# Mutation trials on an antibody Fv against Swol_2090

The starting design is an antibody Fv modeled against the UPF0251 protein Swol_2090 of Syntrophomonas wolfei subsp. wolfei. All structures and binding effects here are computed, and none has been measured.

Target: MAREPRCRRVEYMPRVECFKPAGIPLSRLEEVQIKVEELEAIRLKDYLRLEQEDCARRMQVSRPTFQRILVEARAKIAYALSSGRAIRIEGGNYCMGAGYCRRRQREIREGEPCDFKGIAIRTESDATDN

Starting design: VH: QVQLQESGPGLVKPSETLSLTCTVSGFDDDYYYVHWVRQAPGKGLEWLGVINSNGVTHYNTPFTSRLTISVDTSKNQFSLKLSSVTAADTAVYYCARSYRNAFAHWGQGTLVTVSS VL: EIVLTQSPDFQSVTPKEKVTITCRASQSVGSNLHWYQQKPDQSPKLLIKHAKKLESGIPSRFSGSGSGTDFTLTINSLEAEDAATYYCQQTDFPPFTFGQGTKLEIK

Residues are numbered sequentially along each chain, not by an antibody scheme. The heavy chain gathers around target Glu30: heavy-chain Tyr33 hydrogen-bonds to its backbone, and heavy-chain Ser98 and Asn101 also bond to it. Heavy-chain Tyr31 lies against target Ile24, Arg28 and Leu29. The light chain meets a target helix, where light-chain Phe93 covers target Ala75, Lys76 and Tyr79, and light-chain Asp92 forms a salt bridge with that lysine. Each trial is compared with the working design, the best so far, which begins as this Fv.

Trial 1. The predicted effect of tryptophan in place of light-chain Phe93 on binding is strongly detrimental. The phenylalanine, in CDR-L3, rests on target Ala75, Lys76 and Tyr79. The larger ring may not fit in these surroundings, but the mutant has no reliable pose to confirm this. The mutation is dropped.

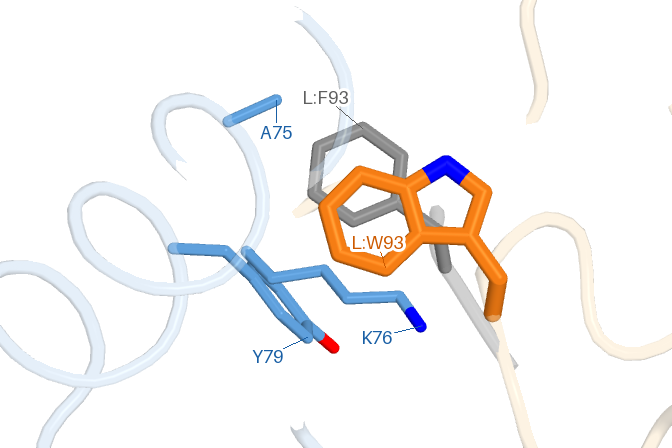
Tryptophan in place of light-chain Phe93 with target Ala75, Lys76 and Tyr79, showing the old side chain in gray, the new in orange and target residues in blue. Dashes in these pictures mark polar contacts in a single prediction; only those that persist from model to model count as bonds in the text.

Trial 2. Here alanine, aspartate and lysine in place of heavy-chain Tyr33, His58 and Tyr99, with leucine in place of light-chain Phe93, sharply lower predicted binding. The original rings at heavy-chain 33 and 58 and light-chain 93 cover target residues including Glu30, Tyr79 and Arg85. Losing so much aromatic surface plausibly explains why no dependable pose remains, though no single mutation can be blamed. None is kept.

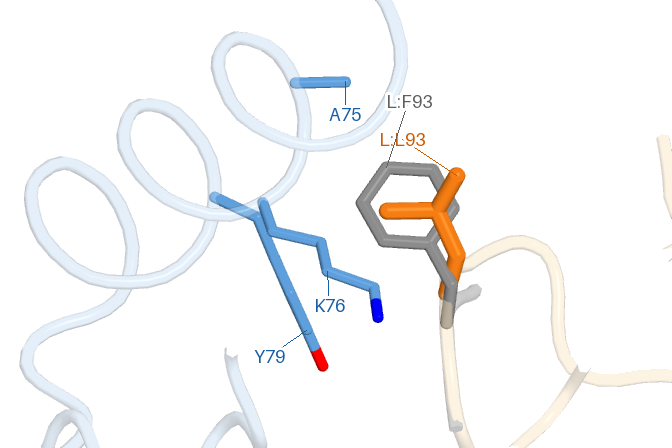
Leucine in place of light-chain Phe93, with target Ala75, Lys76 and Tyr79.

Trial 3. The mutation is threonine in place of heavy-chain Asp30, and predicted binding is about unchanged. The CDR-H1 aspartate only grazes target Arg28, and threonine makes no lasting contact. Heavy-chain Arg100 gains hydrogen bonds to the target backbone while heavy-chain Tyr31 loses its own, perhaps an even trade. Aspartate stays.

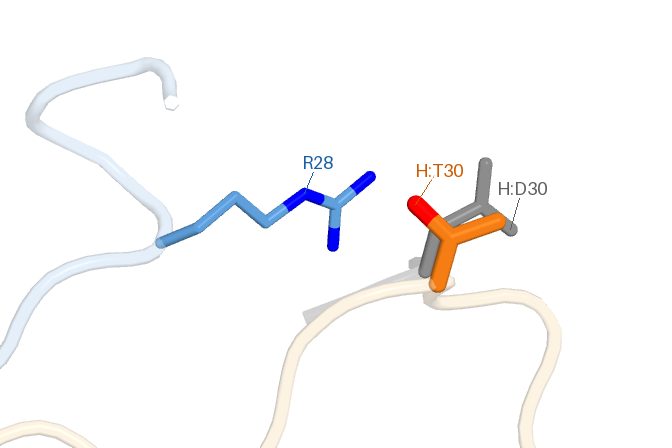
Threonine in place of heavy-chain Asp30, with target Arg28.

Trial 4. With phenylalanine in place of heavy-chain Tyr31 and Tyr33, lysine in place of heavy-chain Arg100 and tyrosine in place of light-chain Asp92, the binder is predicted to roughly match the working design. Lacking hydroxyls, the CDR-H1 rings keep much of their packing but lose hydrogen bonds to the backbone of target Gly84 and Glu30. The new lysine bonds to the backbone of target Leu26, and the new tyrosine to target Lys76. Gains and losses seem to cancel, and the set is not kept.

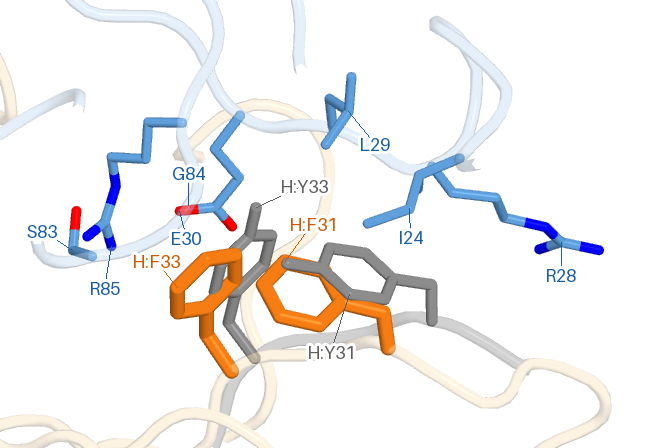
Phenylalanine in place of heavy-chain Tyr31 and Tyr33, with target residues including Ile24, Glu30, Gly84 and Arg85.

Trial 5. Threonine in place of heavy-chain Arg100, with glutamate, arginine and alanine in place of light-chain Gln27, Ser28 and Phe96, is expected to strongly disfavor complex formation. Light-chain Gln27 hydrogen-bonds to target Glu72, while the others make only glancing contact. Glutamate could repel that acid and alanine could leave a cavity, but the mutant's placement is too uncertain to tell. The set is discarded.

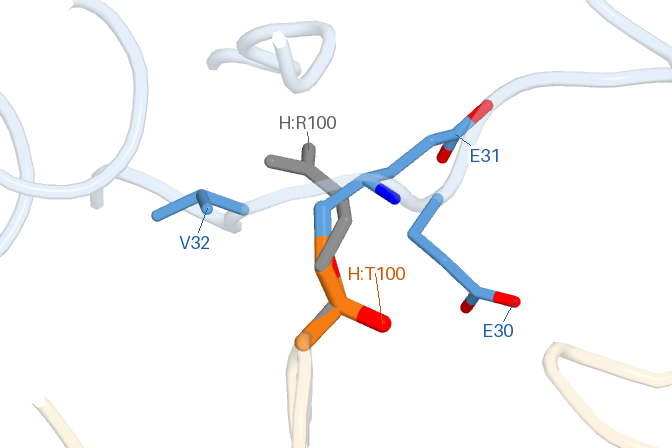
Threonine in place of heavy-chain Arg100, with target Glu30, Glu31 and Val32 and the old binder superimposed on the new pose.

Trial 6. With serine and histidine in place of heavy-chain Tyr33 and Asn52, and serine in place of light-chain Gly30 and Thr91, modeled target engagement is greatly reduced. Only the tyrosine has substantial contacts beforehand, with target Glu30 and Arg85. Its loss is the likeliest cause, though it is not isolated and no trustworthy pose emerges. The working design stands.

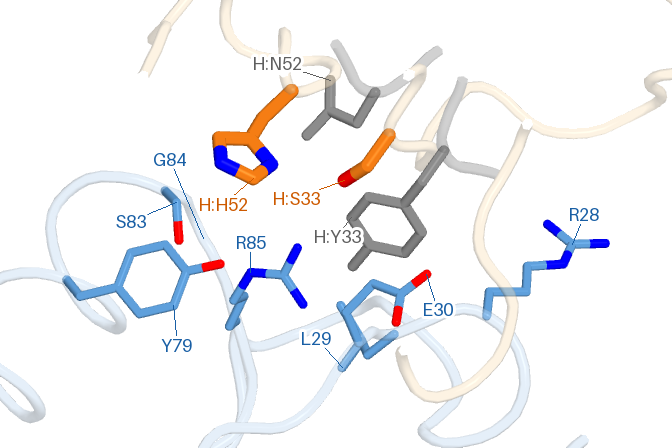
Serine and histidine in place of heavy-chain Tyr33 and Asn52, with target residues including Glu30, Ser83 and Arg85.

Trial 7. The computed effect of tyrosine in place of light-chain Asp92 on binding is neutral. The CDR-L3 aspartate pairs with target Lys76 but sits near the like charge of target Glu72. Tyrosine hydrogen-bonds to both, while light-chain Gln27 loses its bond to the glutamate. Relief from repulsion may just offset the lost salt bridge. The mutation is not adopted here.

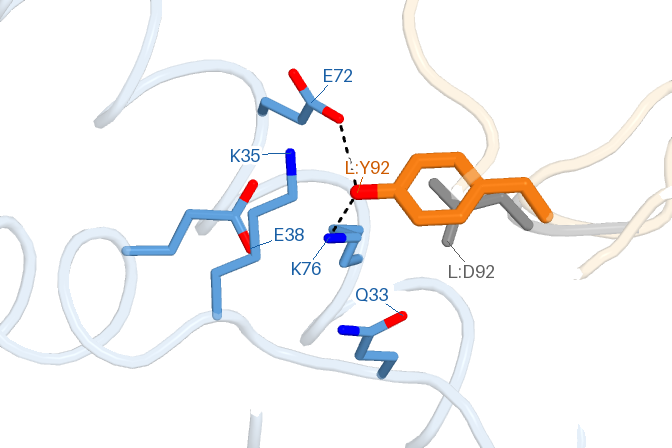
Tyrosine in place of light-chain Asp92, with target residues including Gln33, Glu72 and Lys76.

Trial 8. Here lysine in place of heavy-chain Asn101 keeps predicted binding steady. This CDR-H3 position bonds to target Glu30 through its own backbone, which may be why the swap is tolerated. Lysine adds a bond to the backbone of target Glu31, but the pose moves and hydrogen bonds elsewhere are both made and broken. Asparagine stays.

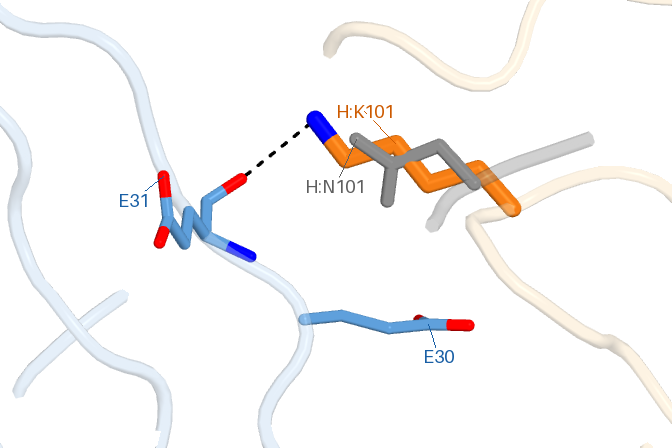
Lysine in place of heavy-chain Asn101, with target Glu30 and Glu31.

Trial 9. The mutation is arginine in place of heavy-chain Tyr33, and predicted binding is much weakened. The tyrosine ring lies against target Glu30 and Arg85, whereas the mutant finds no convincing pose. A positive charge might suit the glutamate, but arginine probably packs less well and may repel the target's arginine. Tyrosine stays.

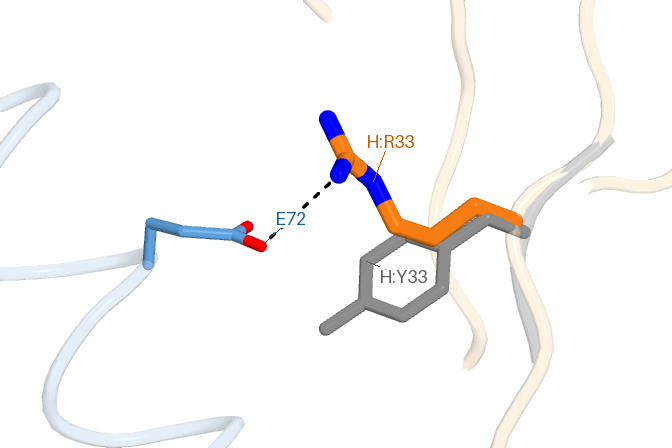
Arginine in place of heavy-chain Tyr33, with target Glu72 and the old binder superimposed on the new pose.

Trial 10. With tyrosine in place of heavy-chain Val56, the binder is predicted to be level with the working design. Either side chain rests on target Ser83 from CDR-H2. The Fv shifts, gaining hydrogen bonds elsewhere but losing the salt bridge to target Lys76, so the extra bulk seems to bring no net benefit. Valine stays.

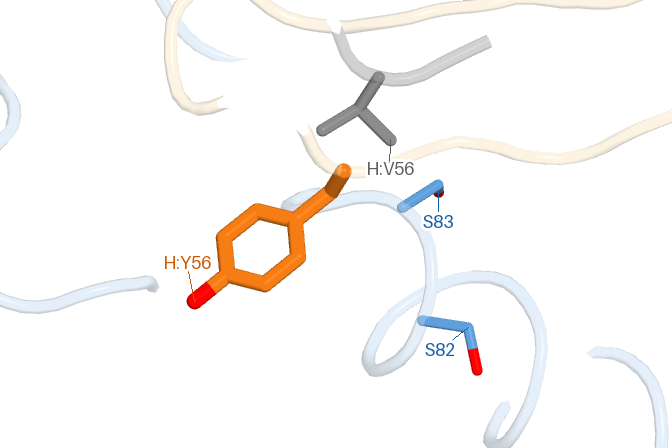
Tyrosine in place of heavy-chain Val56, with target Ser82 and Ser83.

Trial 11. Lysine in place of light-chain Gln27 is expected to leave complex formation essentially unaffected. A hydrogen bond from CDR-L1 to target Glu72 becomes a salt bridge. Charges give up contact with water when they pair, which may cancel the added attraction. Glutamine stays.

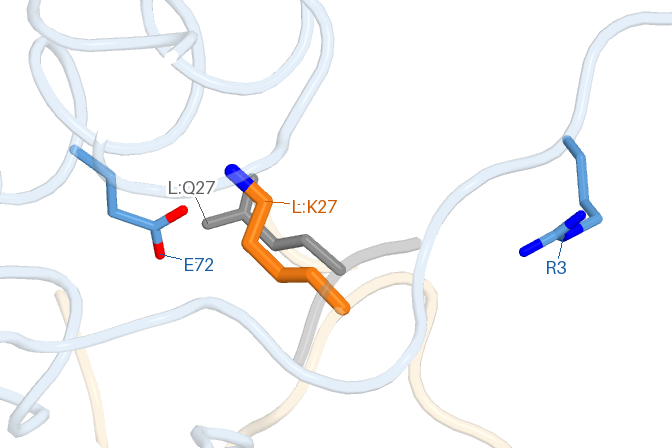
Lysine in place of light-chain Gln27, with target Arg3 and Glu72.

Trial 12. The predicted effect of phenylalanine in place of heavy-chain Tyr31 and Tyr33, with tyrosine in place of light-chain Asp92 and Phe96, is favorable. The phenylalanines give up hydrogen bonds but still cover target Ile24, Gly84, Glu30 and Arg85. Light-chain Tyr92 replaces the salt bridge to target Lys76 with packing and a hydrogen bond, and light-chain Tyr96 bonds to target Tyr79, which phenylalanine only brushed. Comparison with trial 4 points to this new hydroxyl, but that trial also changed heavy-chain Arg100, so the credit stays with the set. All four mutations enter the working design.

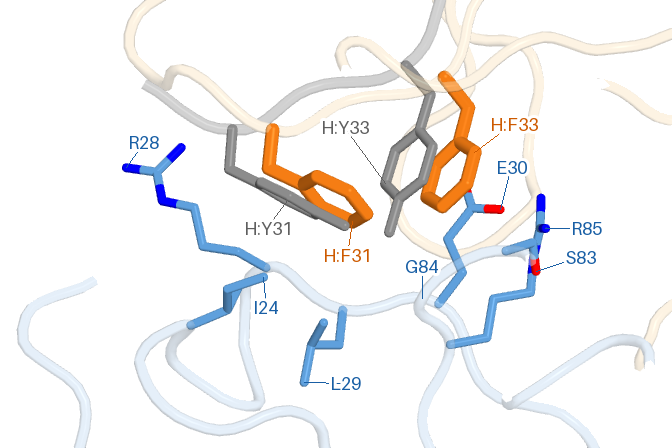
Phenylalanine in place of heavy-chain Tyr33 and Tyr31, with target residues including Ile24, Glu30, Gly84 and Arg85.

Trial 13. Here tryptophan in place of heavy-chain Asp28 keeps modeled binding steady. The CDR-H1 aspartate scarcely reaches target Arg28, and tryptophan finds no stable partner. Although heavy-chain Asp30 now pairs with that arginine, the mutated position seems peripheral. The mutation is dropped.

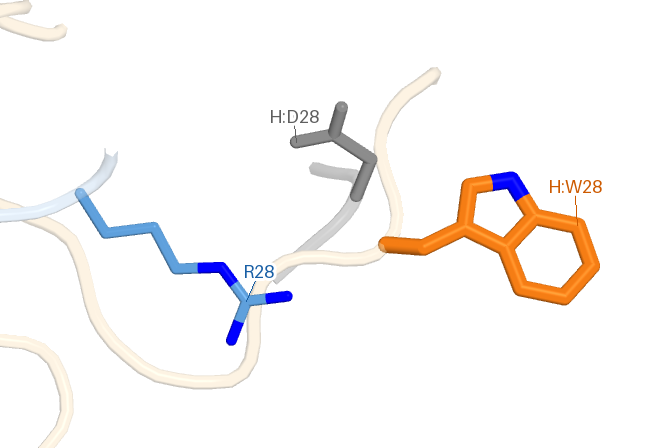
Tryptophan in place of heavy-chain Asp28, with target Arg28.

Trial 14. The mutation is lysine in place of heavy-chain Ser98, and computed binding is severely weakened. The small CDR-H3 serine hydrogen-bonds to target Glu30, and with lysine the complex has no well-defined arrangement. Despite its complementary charge, lysine is probably too long for the space. Serine stays.

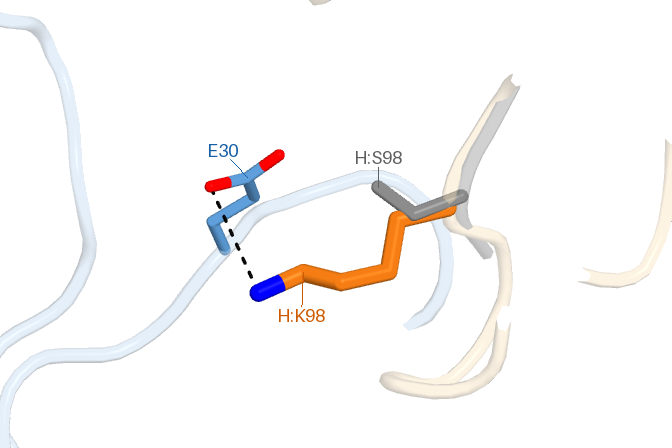
Lysine in place of heavy-chain Ser98, with target Glu30 and the old binder superimposed on the new pose.

Trial 15. With histidine in place of heavy-chain Asn101, the binder is predicted to underperform the working design. Histidine keeps the contacts with target Glu30 and adds others with target Glu31, so local contacts do not explain the loss. Lysine was tolerated in trial 8, which argues against size alone. The cost may lie in heavy-chain Arg97 now approaching the like charge of target Arg28. Asparagine stays.

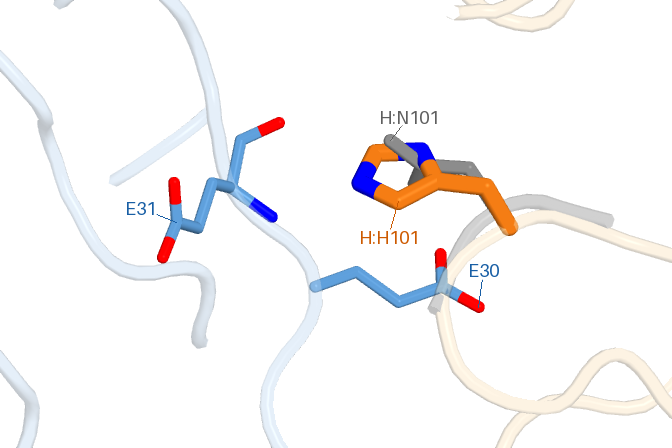
Histidine in place of heavy-chain Asn101, with target Glu30 and Glu31.

Trial 16. Tryptophan in place of light-chain Phe93 is expected to favor complex formation. The broader ring covers the same target Ala75, Lys76 and Tyr79 as the Fv resettles. Heavy-chain His35 gains a hydrogen bond to target Glu30 and heavy-chain Phe31 reaches target Leu29, while CDR-H3 loses some hydrogen bonds. The same mutation fared very badly in trial 1, so the mutations from trial 12 presumably let the interface accommodate it. It joins the working design.

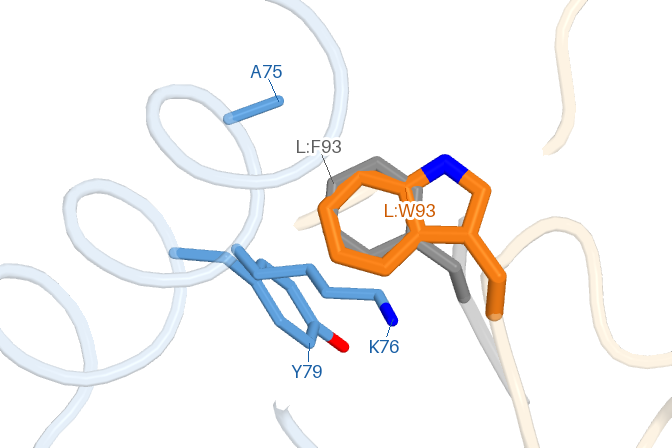
Tryptophan in place of light-chain Phe93, with target Ala75, Lys76 and Tyr79.

Trial 17. With histidine in place of light-chain Trp93, modeled target engagement is greatly reduced. Where tryptophan lies against the helix, histidine only skims target Glu72, Ala75 and Lys76 and no longer covers target Tyr79, and the pose changes. The smaller, more polar ring probably offers too little hydrophobic surface. Tryptophan stays.

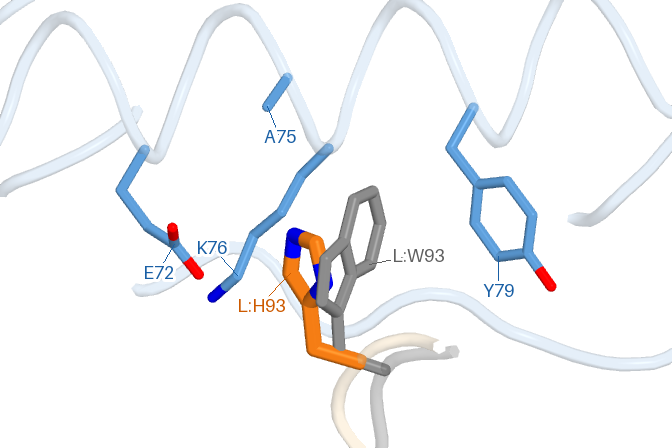
Histidine in place of light-chain Trp93, with target Glu72, Ala75, Lys76 and Tyr79.

Trial 18. The predicted effect of isoleucine in place of light-chain Val29 on binding is slightly favorable. Both side chains make only faint contact with target Gln33 from CDR-L1, so the contacts do not account for the small gain. The mutation is kept.

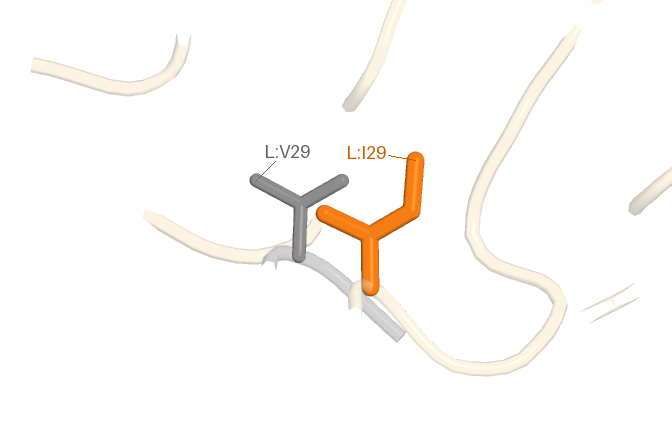
Isoleucine in place of light-chain Val29, with no target residue near enough to be drawn.

The best design overall carries heavy-chain Phe31 and Phe33 with light-chain Ile29, Tyr92, Trp93 and Tyr96. It is predicted to bind far better than the starting design, and its interface is modeled with confidence.

Final design: VH: QVQLQESGPGLVKPSETLSLTCTVSGFDDDFYFVHWVRQAPGKGLEWLGVINSNGVTHYNTPFTSRLTISVDTSKNQFSLKLSSVTAADTAVYYCARSYRNAFAHWGQGTLVTVSS VL: EIVLTQSPDFQSVTPKEKVTITCRASQSIGSNLHWYQQKPDQSPKLLIKHAKKLESGIPSRFSGSGSGTDFTLTINSLEAEDAATYYCQQTYWPPYTFGQGTKLEIK

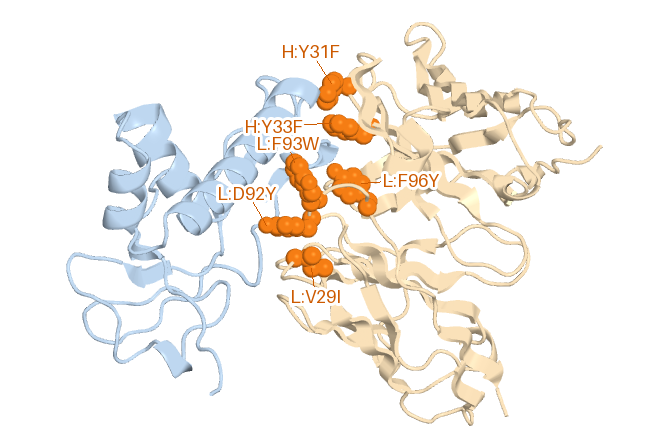
The whole final complex, with the target in pale blue, the binder in pale orange and side chains that differ from the start as orange spheres.

The predictions favor aromatic cover on two parts of this target. On the helix bearing target Ala75, Lys76 and Tyr79, they favor a large hydrophobic ring at light-chain 93, supported by light-chain Tyr92 and Tyr96, which hydrogen-bond to target Lys76 and Tyr79. Tryptophan comes out ahead only in the design that already has those tyrosines and the CDR-H1 phenylalanines. On the loops around target Ile24, Glu30 and Arg85, they favor rings at heavy-chain 31 and 33, where the hydroxyls appear dispensable. Target Glu30 also takes hydrogen bonds from heavy-chain His35 and Ser98, the latter apparently best kept small and polar.

The predictions argue against removing the ring at heavy-chain 33, against lysine at heavy-chain 98, and against histidine at light-chain 93 or heavy-chain 101. A nearby target acid is not reason enough to add positive charge, and added bulk at heavy-chain 28 or 56 brings no predicted gain.